# Side-chain substitutions in a nanobody against a DUF2188 protein

The target is a DUF2188 domain-containing protein from Sphingomonadaceae, with the sequence: MYQIIGVQTNGKEVAVAATAKAAEALTHFRAAQNLPFAQIRVLSPDGQQISGFELSRRYDAEIRATMD

The starting nanobody, numbered sequentially along its chain, is: QVQLQESGGGLVQPGGSLRLSCAASGFTSGYSVMSWVRQAPGEGREWVSSILDSSSSTWYADSVKGRFTIARDNVKNTLYLLMDSLKSDDTAVYYCAKYVEYSRGRSDYYWGQGTQVTVSS

The predicted pose of the binder on its target:
Amino acid sequence: MYQIIGVQTNGKEVAVAATAKAAEALTHFRAAQNLPFAQIRVLSPDGQQISGFELSRRYDAEIRATMD
Amino acid sequence: QVQLQESGGGLVQPGGSLRLSCAASGFTSGYSVMSWVRQAPGEGREWVSSILDSSSSTWYADSVKGRFTIARDNVKNTLYLLMDSLKSDDTAVYYCAKYVEYSRGRSDYYWGQGTQVTVSS
Repeated sequence: MYQIIGVQTNGKEVAVAATAKAAEALTHFRAAQNLPFAQIRVLSPDGQQISGFELSRRYDAEIRATMD
Repeated sequence: QVQLQESGGGLVQPGGSLRLSCAASGFTSGYSVMSWVRQAPGEGREWVSSILDSSSSTWYADSVKGRFTIARDNVKNTLYLLMDSLKSDDTAVYYCAKYVEYSRGRSDYYWGQGTQVTVSS
């Protein structure tokens, strides 16, 4: 599962999304940019922290894996 | 244009319940995220809960899990926050927010004006 982790202004980390799909994770990552988080982190399904840019690359790869 | 108007705040005793509403006027799409954010007196804003429009998946801050429920009524175009087992720490102005992504690179953010919730004995 991808996880979008928000660091609240009080320092606590919370998962603001958990999803198997890069497309959903990217939507949540972008939505979270306008929420009151001091920092937003993305964890890949294998537990590695990845950038928003890398998440976008994974979304593009999912689209290219041919559905239409 | 999308406008957001919160309502349903008020004064309630600890252990009580409230239902907040956020009426959204205007355009809707299938790839939006709606959120509740609160700000307690003298503190920064705190994310409370979000709902993804396309799948109706929901997420909550740990401080409200099991007590608060986010829900949407697509017919009325209204977002709700059902708050149970309220505590004094829940006292805050509650804001509704909507993120809409129309296409890659095109998005908008909308915020309401807030509704006051006060939990006091």

All structures and binding outcomes described here are computational predictions rather than measurements.

## CDR3 and CDR2

The first variant changes binder tyrosine 99 to phenylalanine, and its predicted grip on the target is no tighter or looser than before. In CDR3, Tyr99 rests against target Thr27, Arg30 and Ala31, and Phe99 retains the latter two. The hydroxyl group therefore appears dispensable. The starting nanobody remains the parent sequence, which is replaced only when a variant improves on it.

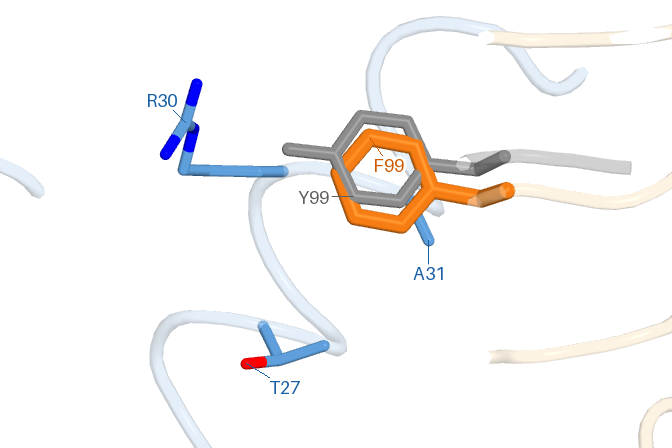
Tyrosine 99 to phenylalanine, with the old side chain gray, the new one orange, and target Thr27, Arg30 and Ala31 blue. These views use one predicted model apiece and draw its polar contacts as dashes; the text counts only contacts that most of the models share.

When arginine 104 to serine is introduced into the parent sequence, predicted binding is essentially unchanged. This CDR3 arginine only grazes target Tyr59 and Asp60, and serine makes no lasting contact, so there is apparently little to lose.

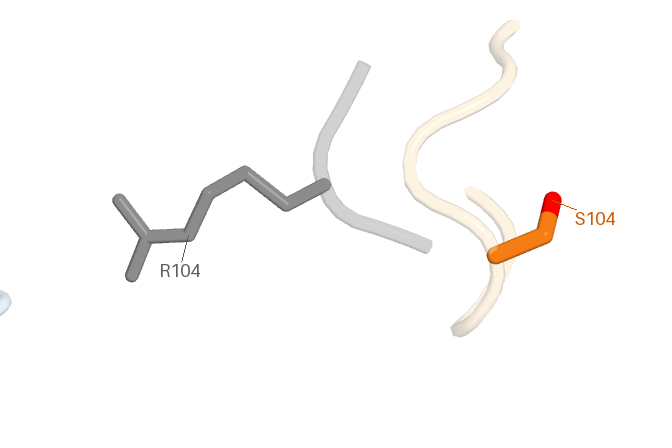
Arginine 104 to serine, with the old binder overlaid on the new pose and no target residue near enough to draw.

The binder carrying serine 50 to phenylalanine underperforms the parent sequence in modelled binding. In CDR2, Ser50 lightly brushes target Leu35, whereas the variant cannot be placed on the target with confidence. A plausible inference is that this site lacks room for an aromatic ring.

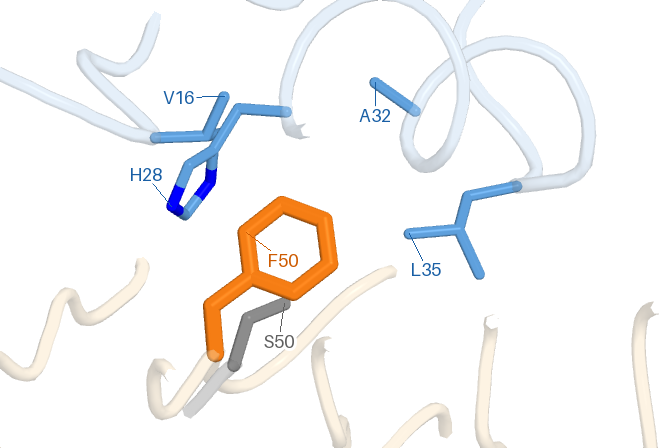
Serine 50 to phenylalanine, with target Val16, His28, Ala32 and Leu35.

Together, tryptophan 59 to leucine, tyrosine 99 to aspartate and glutamate 101 to asparagine are predicted to make the nanobody bind worse. In the parent sequence, Trp59 of CDR2 lies against target Val16, Ala17 and His28, while in CDR3 Tyr99 covers the target helix and Glu101 forms a salt bridge with its Arg30. No reliable binding arrangement emerges for the variant. Losing aromatic packing and a charge pair could explain this, but no single substitution can be blamed.

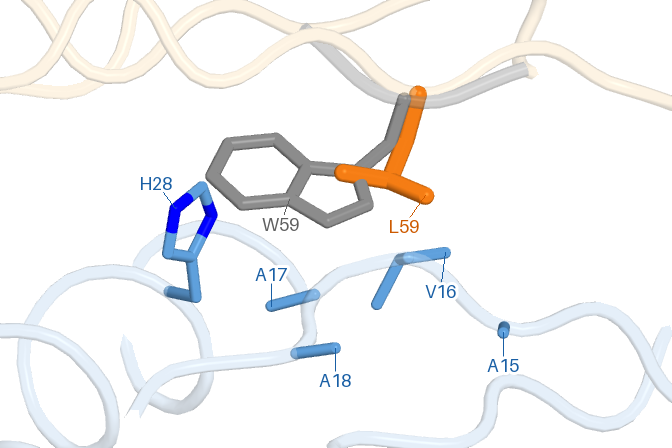
Tryptophan 59 to leucine, with target Ala15, Val16, Ala17, Ala18 and His28.

The computed verdict on serine 55 to asparagine is unchanged binding. The faint contact between this CDR2 residue and target Glu24 disappears, and binder Trp47 gains a contact with target Pro36. Position 55 seems peripheral to the interface.

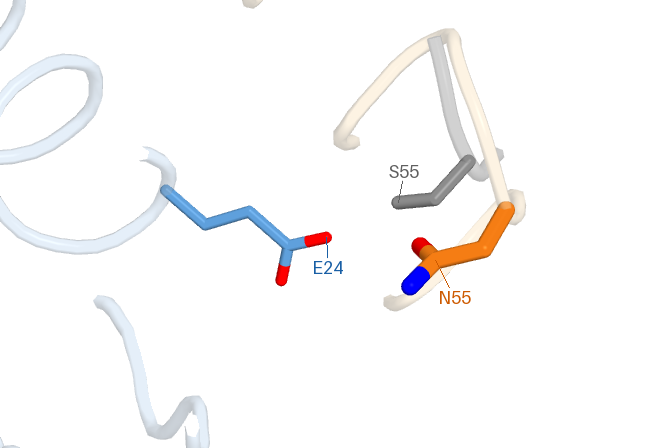
Serine 55 to asparagine, with target Glu24.

The predicted affinity conferred by glutamate 101 to aspartate roughly equals that of the parent sequence. Both side chains form a salt bridge with target Arg30, which suggests that the acidic group can sit on a shorter stalk and still serve.

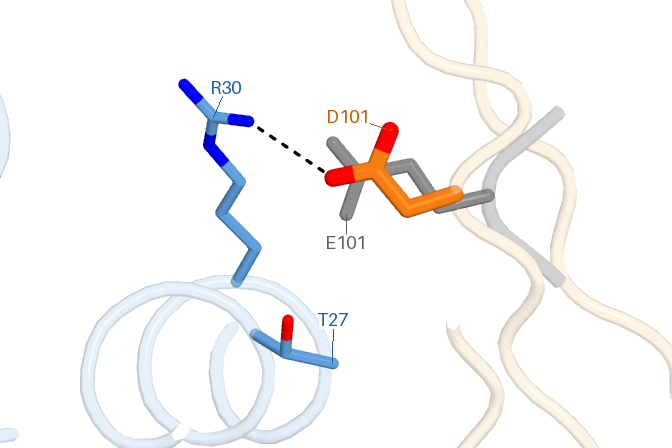
Glutamate 101 to aspartate, with target Thr27 and Arg30.

## The CDR1 region and the CDR3 loop

The methionine 34 to tryptophan variant is expected to hold the target about as tightly as before. Neither side chain at this CDR1 position makes a persistent contact with the target, consistent with the added bulk lying away from the interface.

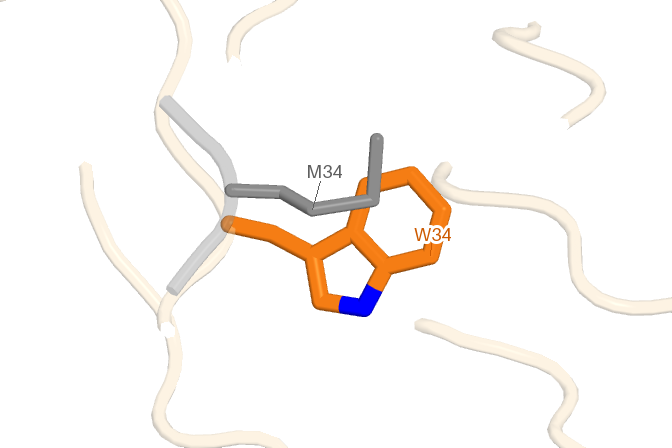
Methionine 34 to tryptophan, with no target residue near enough to draw.

Introducing arginine 104 to glycine leaves modelled binding much as it was. The marginal contacts with target Tyr59 and Asp60 vanish, and binder Trp47 again reaches target Pro36. Even removing this side chain entirely has no evident cost.

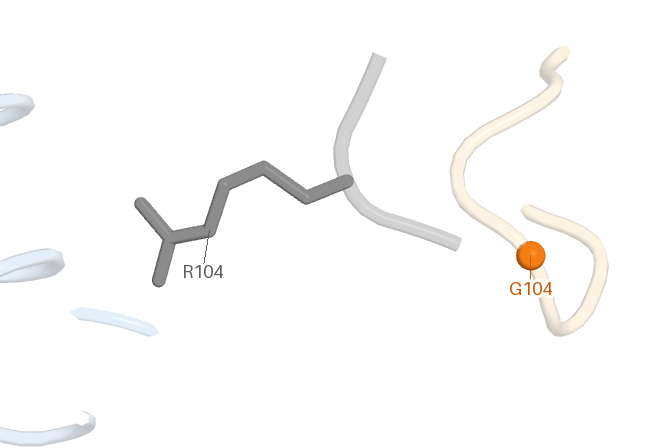
Arginine 104 to glycine, with the old binder overlaid on the new pose and no target residue within drawing range.

The binder carrying arginine 104 to tyrosine matches the parent sequence in predicted binding. Where arginine skims target Tyr59 and Asp60, the aromatic ring finds no stable partner, so its capacity for packing apparently goes unused.

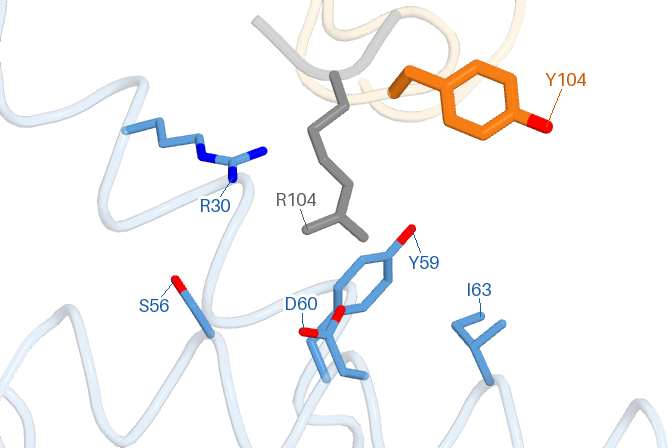
Arginine 104 to tyrosine, with target Arg30, Ser56, Tyr59, Asp60 and Ile63.

Combining valine 33 to isoleucine, arginine 104 to glycine and tyrosine 109 to histidine makes no appreciable difference to computed binding. In CDR1, Val33 meets target Ala31, and the longer Ile33 also reaches target Thr27 and His28. In CDR3, His109 preserves the packing against target Asn34, while Gly104 gives up the arginine's faint contacts. Binder Trp47 also picks up target Pro36. Broader contact thus does not guarantee a better prediction.

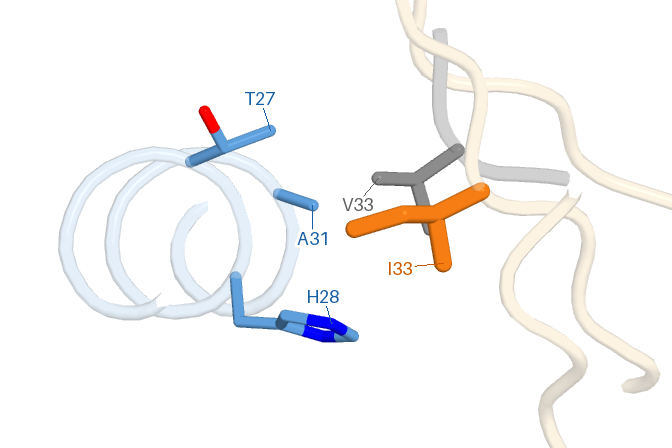
Valine 33 to isoleucine, with target Thr27, His28 and Ala31.

For valine 33 to leucine, serine 35 to asparagine and tyrosine 99 to proline together, the predicted verdict is reduced binding. In the parent sequence, Val33 and Tyr99 converge on target Ala31, and Ser35 of CDR1 just reaches target Leu35. The variant has no dependable placement on the target. Proline removes the aromatic ring and may distort CDR3, although its effect cannot be separated from those of the other substitutions.

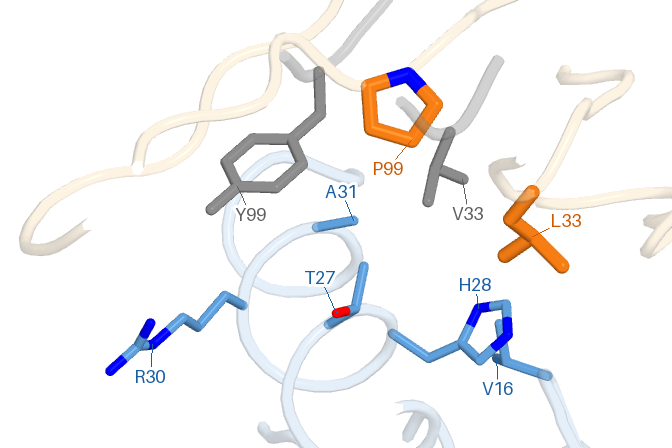
Valine 33 to leucine and tyrosine 99 to proline, with target Val16, Thr27, His28, Arg30 and Ala31.

The affinity expected from arginine 104 to lysine is on a par with that of the parent sequence. Lysine keeps the positive charge but not the fleeting contacts with target Tyr59 and Asp60. Since serine, glycine and tyrosine behave likewise, neither charge nor size appears important here.

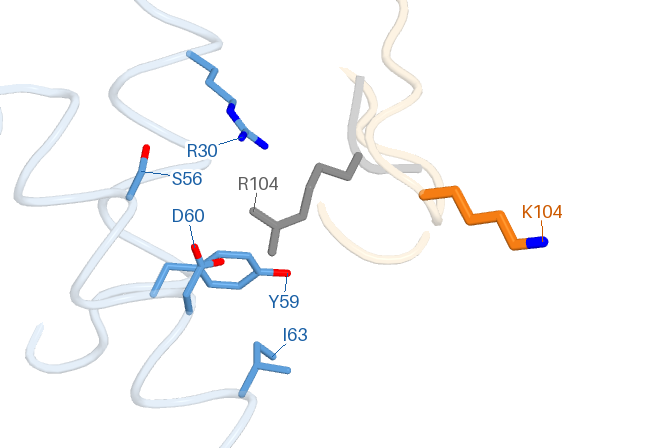
Arginine 104 to lysine, with target Arg30, Ser56, Tyr59, Asp60 and Ile63.

The modelled grip of the serine 35 to tyrosine variant is neither firmer nor weaker than before. Tyrosine turns a glancing contact with target Leu35 into packing against both Leu35 and Ala31, but binder Trp47 loses its backbone hydrogen bond to target Gln8. The gain and loss may offset each other, and the parent sequence is still the starting nanobody.

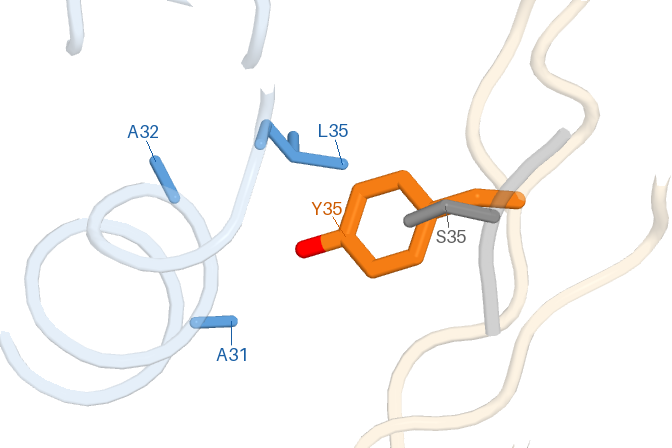
Serine 35 to tyrosine, with target Ala31, Ala32 and Leu35.

## The target strand at Val16 and the adjacent helix

When tryptophan 59 to serine is introduced, predicted binding improves. Binder Trp59 spreads across target Val16, Ala17 and His28, whereas Ser59 packs against Val16 and forms a hydrogen bond to its backbone. Binder Trp47 also gains target Pro36, though that contact has appeared before without benefit. The likelier explanation is that a small hydroxyl-bearing side chain suits the accessible backbone of this strand better than a bulky ring does. This variant becomes the parent sequence.

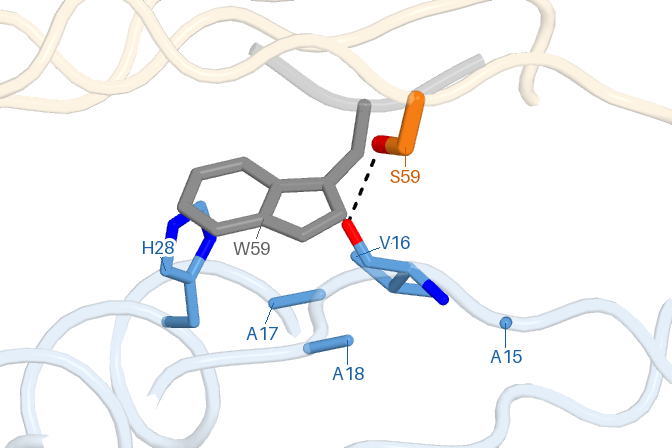
Tryptophan 59 to serine, with target Ala15, Val16, Ala17, Ala18 and His28.

The binder carrying tyrosine 109 to valine outperforms this new parent sequence in computed binding. With Ser59 present, binder Tyr109 contacts target Ala31, Asn34 and Leu35, of which Val109 keeps only Asn34. Elsewhere, binder Val33 gains target Thr27 and binder Trp47 loses target Leu35. A compact side chain may let the nanobody settle differently against the helix, but the contacts do not clearly explain the gain. Val109 is carried forward.

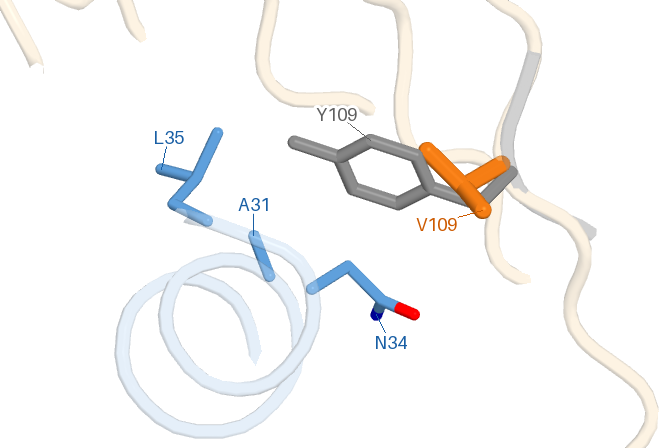
Tyrosine 109 to valine, with target Ala31, Asn34 and Leu35.

Changing serine 59 to tryptophan is predicted to make the nanobody bind worse. The ring regains target Ala17 and His28 alongside Val16, but the hydrogen bond to the strand is lost, as are the contacts of binder Val33 with target Thr27 and His28. The preference for serine thus persists with Val109 in place, and Ser59 is retained.

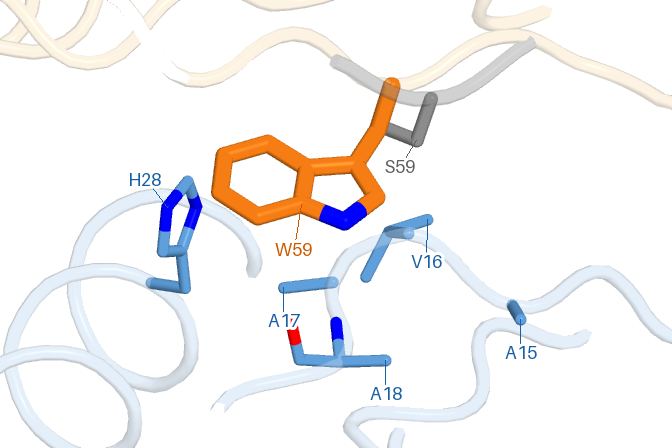
Serine 59 to tryptophan, with target Ala15, Val16, Ala17, Ala18 and His28.

The modelled verdict on tyrosine 31 to threonine, valine 100 to isoleucine and serine 107 to arginine, made together, is improved binding. In CDR1, Tyr31 lies against target Ala23 and Thr27, whereas Thr31 scarcely reaches Thr27, and binder Val33 loses its own contact with that residue. In CDR3, position 100 has no stable target contact before or after, while Arg107, unlike serine, packs against target Arg30.

This brings two positive charges together, which is ordinarily unfavorable, although arginine side chains can stack. The contacts offer no clear explanation, and no substitution can be credited alone. All three enter the parent sequence.

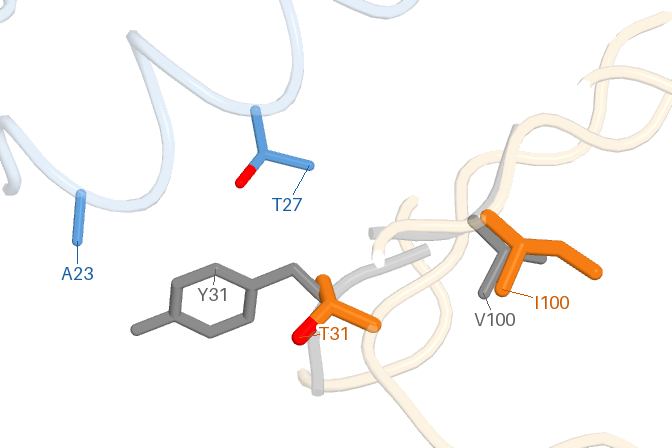
Tyrosine 31 to threonine and valine 100 to isoleucine, with target Ala23 and Thr27.

The predicted affinity conferred by threonine 31 to serine, tyrosine 99 to glutamine and glutamate 101 to histidine trails far behind that of the parent sequence. Binder Ser31 loses the slight contact with target Thr27. Binder Gln99 gives up the tyrosine's packing against target Arg30, but lies against target Ala31 and Asn34 and forms hydrogen bonds to both, the former through its backbone. Binder His101 still touches target Arg30, yet lacks the glutamate's salt bridge and its hydrogen bond and packing with target Thr27.

Binder Leu52 gains a contact with target Thr27, and binder Arg107 a hydrogen bond to target Gln33, but these additions do not compensate. Losing the acid may be especially costly with binder Arg107 beside target Arg30, although this variant does not isolate that effect. None of its substitutions is kept.

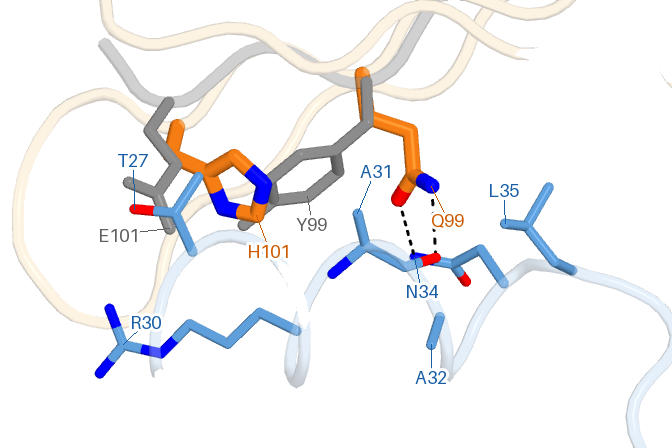
Tyrosine 99 to glutamine and glutamate 101 to histidine, with target Thr27, Arg30, Ala31, Ala32, Asn34 and Leu35.

Made in the current parent sequence, serine 59 to tryptophan gives a looser predicted grip than before. Tryptophan lies along target Val16, Ala17 and Ala18 but forfeits the hydrogen bond to the Val16 backbone. Wider packing again seems a poor exchange for that polar contact, and Ser59 stays.

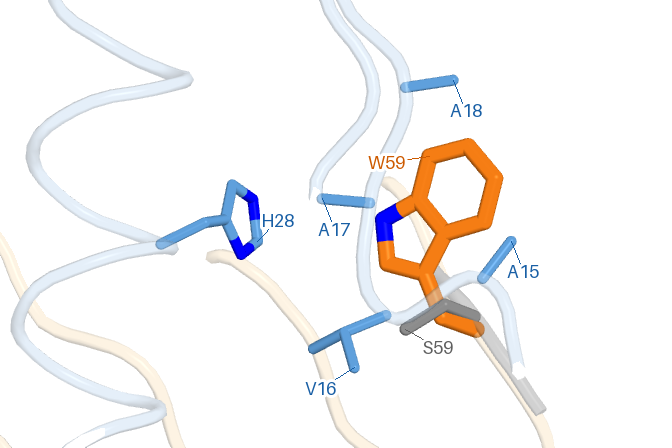
Serine 59 to tryptophan, beside target Ala15, Val16, Ala17, Ala18 and His28.

## The interface as a whole

The best design carries tyrosine 31 to threonine, tryptophan 59 to serine, valine 100 to isoleucine, serine 107 to arginine and tyrosine 109 to valine. It is predicted to bind far better than the starting nanobody, through a confidently modelled interface.

Its sequence is: QVQLQESGGGLVQPGGSLRLSCAASGFTSGTSVMSWVRQAPGEGREWVSSILDSSSSTSYADSVKGRFTIARDNVKNTLYLLMDSLKSDDTAVYYCAKYIEYSRGRRDVYWGQGTQVTVSS

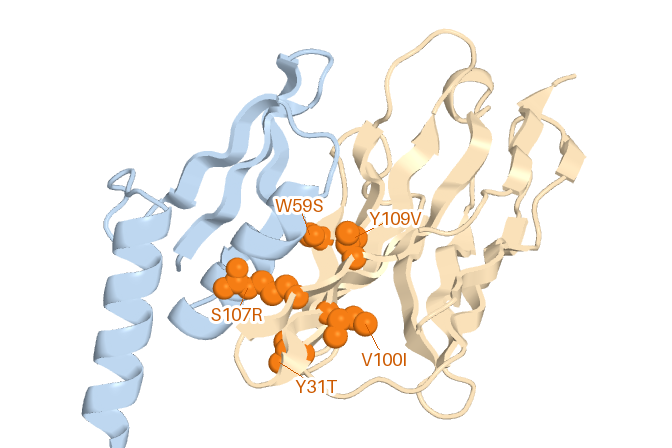
The final complex, with the target pale blue, the binder pale orange and the side chains that differ from the start as orange spheres.

The predictions favor a binder that engages the target's strands, its helix and the loop that follows it. Framework residue Trp47 covers target Val14, Val16, Leu35, Pro36 and Phe37 and makes a backbone hydrogen bond to target Gln8. Binder Val37 and Arg45 meet target Pro36, and binder Leu52 rests on target Glu24 and His28. These binder positions are never varied, so the case for keeping them rests on their modelled contacts alone.

The clearest preferences are for serine over tryptophan at binder position 59, where it bonds to the target backbone, and for compact valine over tyrosine at 109, beside target Asn34. Along the helix, the predictions support valine or isoleucine at binder position 33, an aromatic ring at 99, and an acid of either length at 101 to pair with target Arg30. Binder Thr31, Ile100 and Arg107 are favored only as a group, while positions 34, 55 and 104 tolerate every replacement tried, and position 35 accepts tyrosine without benefit.

The predictions disfavor bulky rings at binder positions 50 and 59, as well as combinations that remove the ring at 99, with or without the acid at 101. Adding contacts is not in itself enough to improve predicted binding to this target.